The target is 1D-myo-inositol 2-acetamido-2-deoxy-alpha-D-glucopyranoside deacetylase, from Burkholderiales.

Target sequence: MEALKPRIFAGEGTPESDWLNWNGLAALHEIGPEALVPFDSRAVFVAPHPDDEVLGMGGLMARLAKMQRRLALVAVTDGDASHQGSSLWPVERLRTERPVETRAALQRLHASNVELTRMQIGDGQVRYAESHLTERLKAMFRSTDVVITTWRLDGHPDHEATGRATAQACLATGATLIEVPVWTWHWASPGDARVPWSRARRLSLDAGTHARKRDAVQAFTSQIEDDPSTGRQAVLSPHVLDRLLRDFEVVFV

Starting minibinder: MTDYQYVQEVILEALQQGVIDKETGKKMSERVSEMEESGELPAYIKRFNGDPNKVFEEFLKEIKAE

Every structure and every change in binding described here is a prediction, not a measurement.

The first mutant is L12Y/E13Q, in the binder's first helix. Leu12 rests against the target's Arg152, while Glu13 only grazes that arginine. Predicted binding is weaker, so the starting design stays. The mutant has no reliable pose from which to read contacts. Tyrosine may be too bulky for the leucine's place, or removing a negative charge near an arginine may cost some attraction, but the two effects cannot be separated.

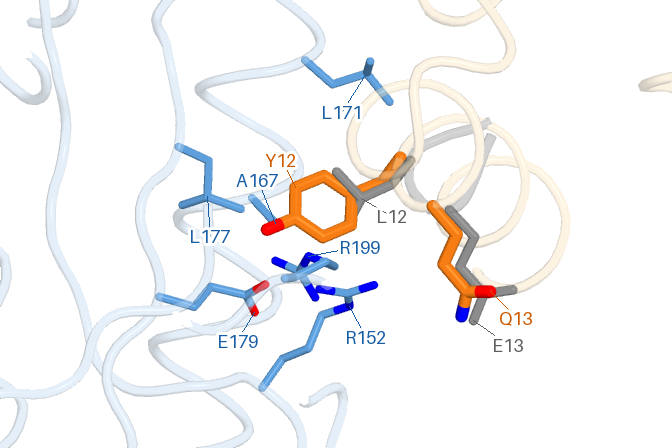
L12Y/E13Q beside the target's Arg152, Leu171 and Leu177, with old side chains in gray, new ones in orange and target residues in blue. Dashes in these pictures mark polar contacts in a single prediction; the text follows the consensus of the predictions, so the two can differ.

Next comes G25A/K26R/K64E. In the binder's second helix, Gly25 brushes the target's Leu171 and Lys26 lies against the target's Ala172 and Thr173. Lys64, in the fourth helix, has no lasting contact with the target. This combination is predicted to improve binding and becomes the best design so far. Ala25 and Arg26 touch the same residues as their predecessors, and Glu64 stays unengaged, so the contacts do not explain the gain. One possibility is that alanine, which favors a helix much more than glycine does, steadies this stretch of the binder.

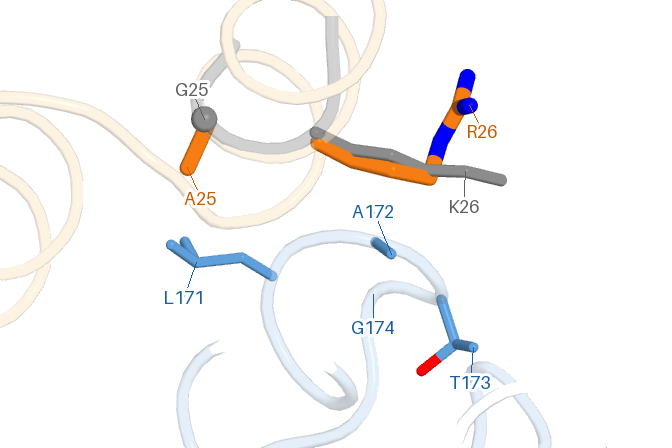
G25A/K26R, with the target's Leu171, Ala172, Thr173 and Gly174.

Q16R/R26V/S29G edits both of the first two helices. The binder's Gln16 hydrogen-bonds to the target's Arg152 and Glu179 and leans on its Arg199. The binder's Arg26 covers the target's Ala172 and Thr173, and Ser29 meets the target's Leu171. Computed binding drops sharply, and the edits are discarded. The new contacts are uncertain. A glutamine amide can both donate and accept hydrogen bonds, which suits a patch of mixed charge, whereas arginine may be repelled by the target's own arginines. The second helix could also suffer, since valine and glycine are poor helix formers.

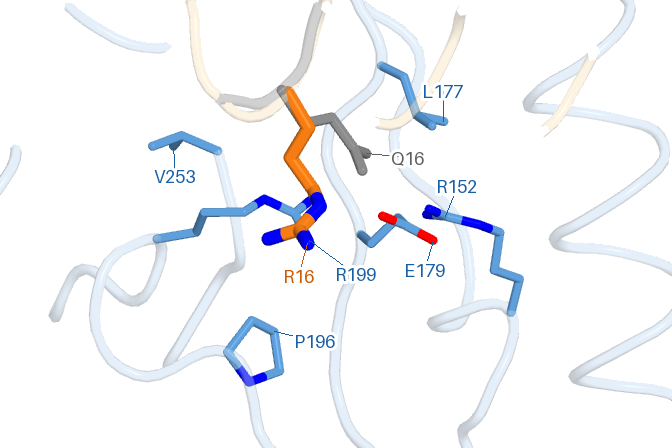
Q16R among the target's Arg152, Glu179 and Arg199.

In L15W/Q16W, tryptophans replace the binder's Leu15, which just reaches the target's Leu171, and Gln16, with its hydrogen bonds to the target's Arg152 and Glu179. The mutant ranks far worse than the best design so far, and the model cannot place it with any certainty. Adjacent indole rings may simply need too much room. Tryptophan also lacks the side-chain oxygen that lets glutamine accept a hydrogen bond from arginine.

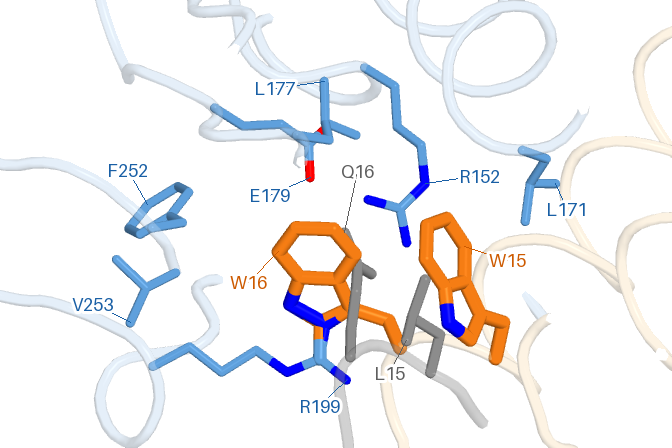
L15W/Q16W, shown with the target's Arg152, Leu171, Glu179 and Arg199.

V7L/E9N also lies in the binder's first helix. Val7 makes no consistent contact with the target, while Glu9 forms a salt bridge with the target's Arg152. Predicted binding is stronger, and both edits are carried forward. Asn9 holds the same arginine through a hydrogen bond, Leu7 remains off the interface, and the binder's Leu12 gains contact with the target's Leu177. The helix may have settled in a way that improves hydrophobic packing, though either edit could be responsible. Giving up a salt bridge need not hurt a design.

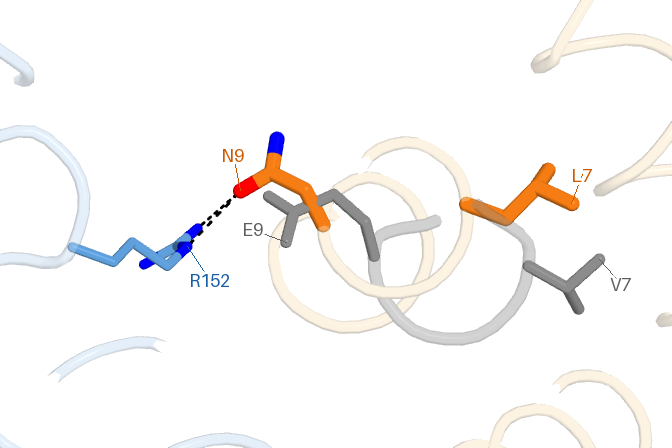
V7L/E9N and the target's Arg152.

Q8F/K22L swaps two polar binder residues for hydrophobic ones. Gln8 lies against the target's Gln168. Lys22 sits on the target's Gly174 and hydrogen-bonds to its backbone and to the target's Thr176. By the model, this mutant is much less likely to bind, and it is set aside without a trustworthy pose. A leucine side chain cannot make the lysine's hydrogen bonds to the target, which is a plausible cause, and phenylalanine may be a poor partner for a polar glutamine.

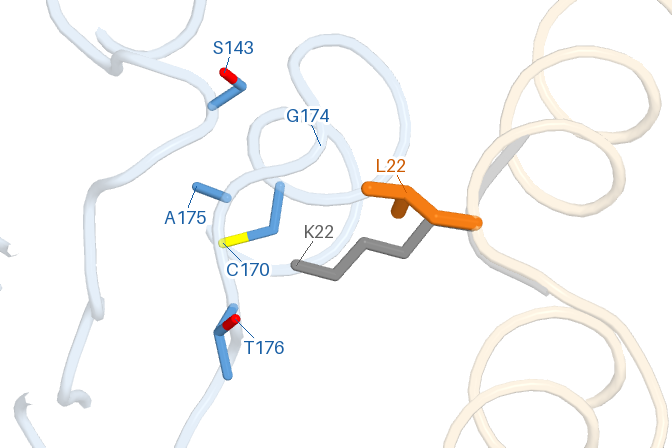
K22L next to the target's Gly174, Ala175 and Thr176.

With M28A/P42S, the edits fall on Met28 in the binder's second helix and Pro42 in its third, neither of which keeps in touch with the target. Computed binding goes up, making this the best design so far. Ala28 and Ser42 have no stable target contacts either, so the interface offers no explanation. The effect may come through the binder's own fold, as alanine suits a helix and replacing proline frees the backbone.

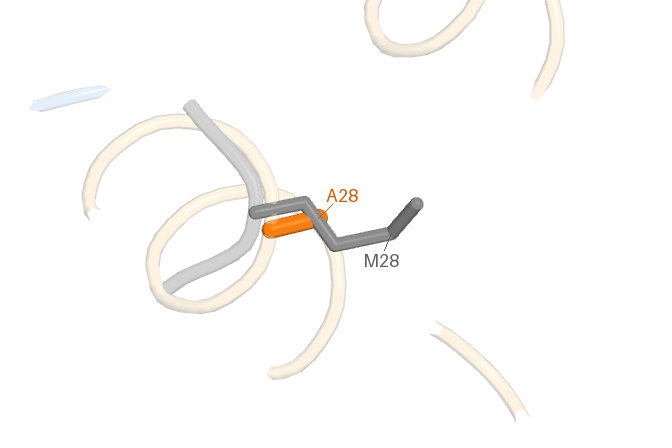
M28A on the binder, with no target residue near enough to show.

The next mutant is Q5L/L12W/K22E. The binder's Gln5 skims the target's Glu130 and Arg164, its Leu12 nestles against the target's Arg152 and Leu177, and its Lys22 hydrogen-bonds to the target's Gly174 and Thr176. Together the edits are predicted to impair binding severely, and none is kept. No dependable arrangement of the complex emerges. Positions 12 and 22 have each appeared in an earlier setback, which suggests that an aromatic ring fits poorly at the first and that the second needs a hydrogen bond donor. Neither edit is tested alone, however.

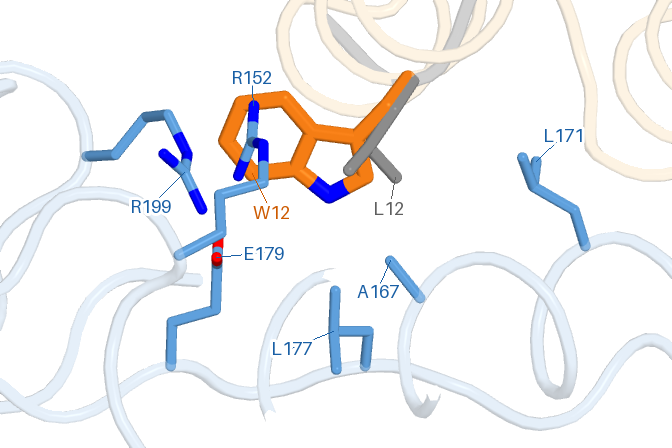
L12W with the target's Arg152, Leu171 and Leu177 around it.

Q8S/A25M shortens one binder side chain and lengthens another. Gln8 by now hydrogen-bonds to the target's Gln168 as well as resting on it, and Ala25 lightly touches the target's Leu171. Predicted binding is much weaker, so the best design so far is unchanged. Where the mutant would sit is unclear. Serine may be too short to reach the target's glutamine, while methionine may crowd a gap that accommodates alanine.

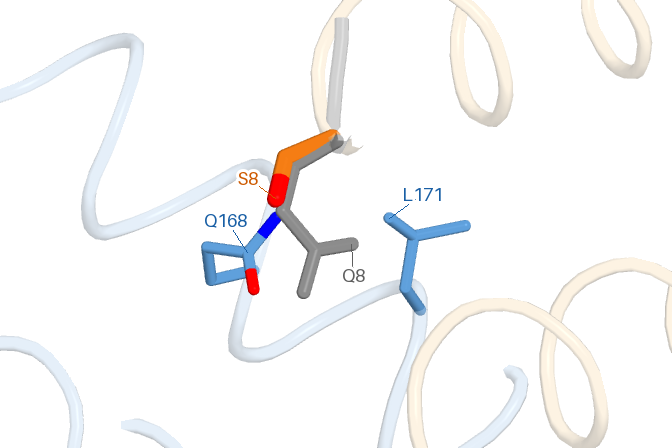
Q8S alongside the target's Gln168 and Leu171.

Y6Q/E30A/V32A replaces Tyr6 in the binder's first helix and Glu30 and Val32 in its second. None has a persistent partner on the target. The mutant ranks better and takes over as the best design so far. The new residues also stay clear of the target, leaving the gain unexplained by their contacts. The added alanines might stabilize the helix that presents the binder's Lys22, Arg26 and Ser29.

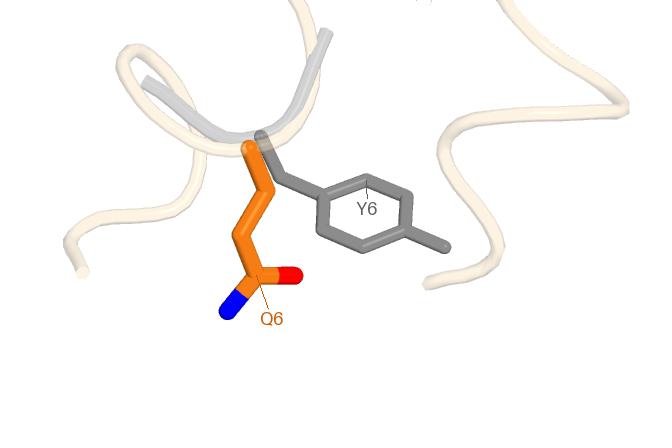
Y6Q in the binder, with no target residue within drawing distance.

N9E/E13Q moves a negative charge one turn along the binder's first helix. At this stage Asn9 hydrogen-bonds to the target's Arg152, and Glu13 forms a salt bridge with it. Computed binding goes down steeply, and the pair is rejected. Glu9 regains its original salt bridge, but Gln13 hardly reaches the arginine. Contacts also disappear farther away: the binder's Tyr4 loses its hydrogen bond to the target's Gln168, Gln5 leaves the target's Arg164, and Arg26 leaves the target's Ala172. The location of the charge seems to matter, perhaps because holding the arginine from position 9 shifts the binder out of its best fit.

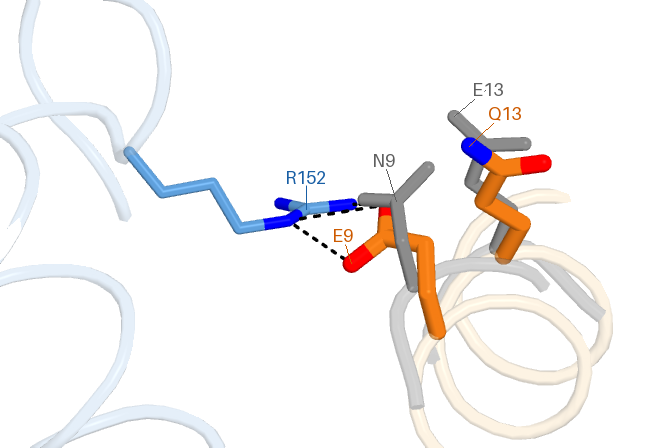
N9E/E13Q beside the target's Arg152.

L15Q/A25N puts amides in place of the binder's Leu15 and Ala25, both in glancing contact with the target's Leu171. The model finds this mutant far less likely to bind, and it is dropped. Its contacts cannot be read reliably. Polar groups next to a leucine may lose their water without gaining a hydrogen bond partner, so even light contacts could need nonpolar side chains. Asparagine is also less comfortable in a helix than alanine.

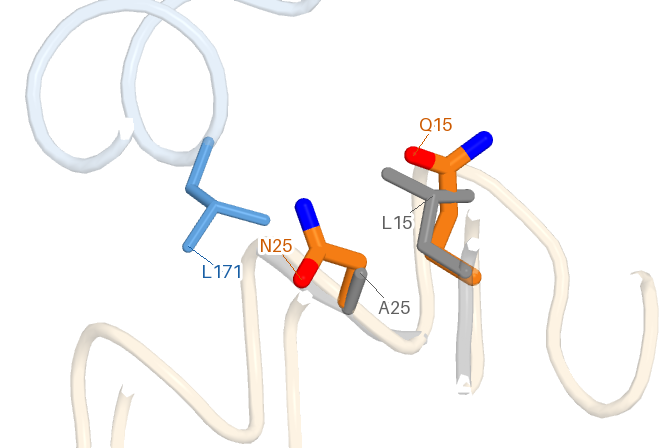
L15Q/A25N and the target's Leu171.

In Y4W/A25N, the same edit to the binder's Ala25, at the edge of the target's Leu171, is paired with one to Tyr4, which hydrogen-bonds to the target's Gln168. It ranks far worse than the best design so far and is not retained. Again there is no convincing pose. Tryptophan lacks the tyrosine hydroxyl, but the shared asparagine is also a suspect: every mutant with something larger than alanine at position 25 has fared badly, always in company with another edit.

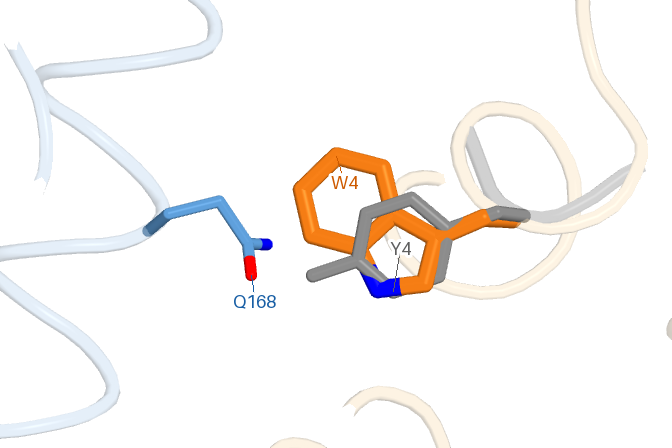
Y4W near the target's Gln168.

Q5N/E13V alters the binder's Gln5, now settled against the target's Arg164, and Glu13, the salt bridge partner of the target's Arg152. These edits are predicted to impair binding greatly and are left behind. Although the bound geometry is in doubt, valine cannot form a salt bridge, and every mutant that removes this glutamate has ranked worse. Asparagine, one carbon shorter than glutamine, may also fall short of the target's Arg164.

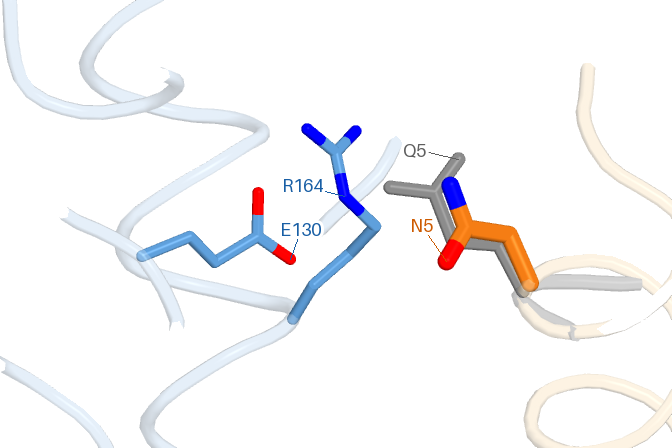
Q5N with the target's Glu130 and Arg164.

N9W/Q16E changes the binder's Asn9, hydrogen-bonded to the target's Arg152, and Gln16, whose hydrogen bonds now extend to the target's Arg152, Glu179 and Arg199. Predicted binding is far weaker, and the best design so far stands. The model gives no firm placement for this mutant. Glutamate might seem a good match for the arginines, but it loses the amide's ability to donate a hydrogen bond and could repel the target's Glu179. Tryptophan at position 9 may also crowd the target's Arg152.

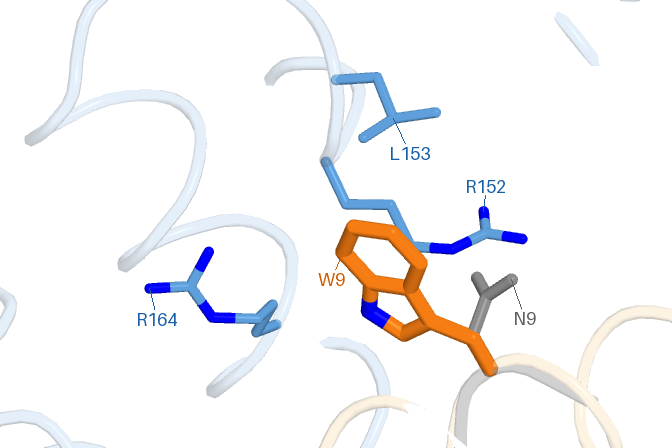
N9W, shown with the target's Arg152, Leu153 and Arg164.

The best design overall carries Y6Q/V7L/E9N/G25A/K26R/M28A/E30A/V32A/P42S/K64E. It ranks far better than the starting design, and its interface is predicted with confidence.

Final sequence: MTDYQQLQNVILEALQQGVIDKETARKASARASEMEESGELSAYIKRFNGDPNKVFEEFLKEIEAE

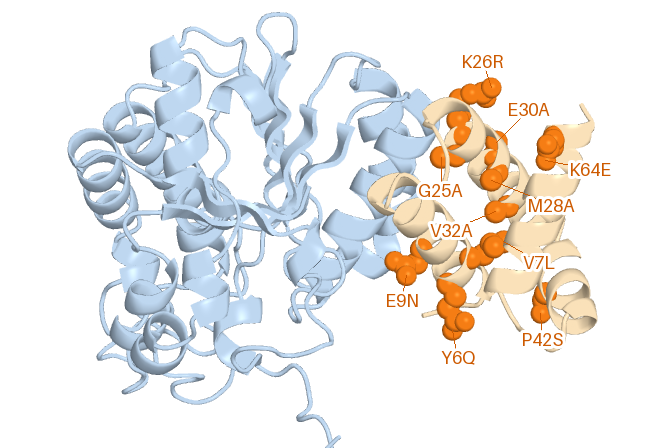
The whole final complex, with the target in pale blue, the binder in pale orange and side chains that differ from the start as orange spheres.

For this target, the predictions favor a binder that makes contact through its first two helices. The first surrounds the target's Arg152 with a neutral Asn9, a negatively charged Glu13 and Gln16, whose amide also hydrogen-bonds to the target's Glu179 and Arg199. Among them, Leu12 supplies a medium-sized hydrophobic side chain for the target's Arg152, Leu171 and Leu177. Earlier in that helix, long polar side chains appear to suit: Tyr4 and Gln8 hydrogen-bond to the target's Gln168, and Gln5 rests on the target's Arg164.

On the second helix, the predictions favor Lys22 as a donor to the target's Gly174 backbone and Thr176, the small Ala25 and Ser29 beside the target's Leu171, and Arg26 against the target's Ala172. Edits away from the interface, including alanines in this helix, are also worth trying, since some computed gains come entirely from such positions.

The predictions argue against aromatic rings at binder positions 8, 9 and 12, charge or bulk at 16, loss of the acid at 13 or the lysine at 22, a polar or much larger residue at 15, and anything bigger than alanine at 25. Because every mutant combines edits, these preferences are inferences from the overall pattern.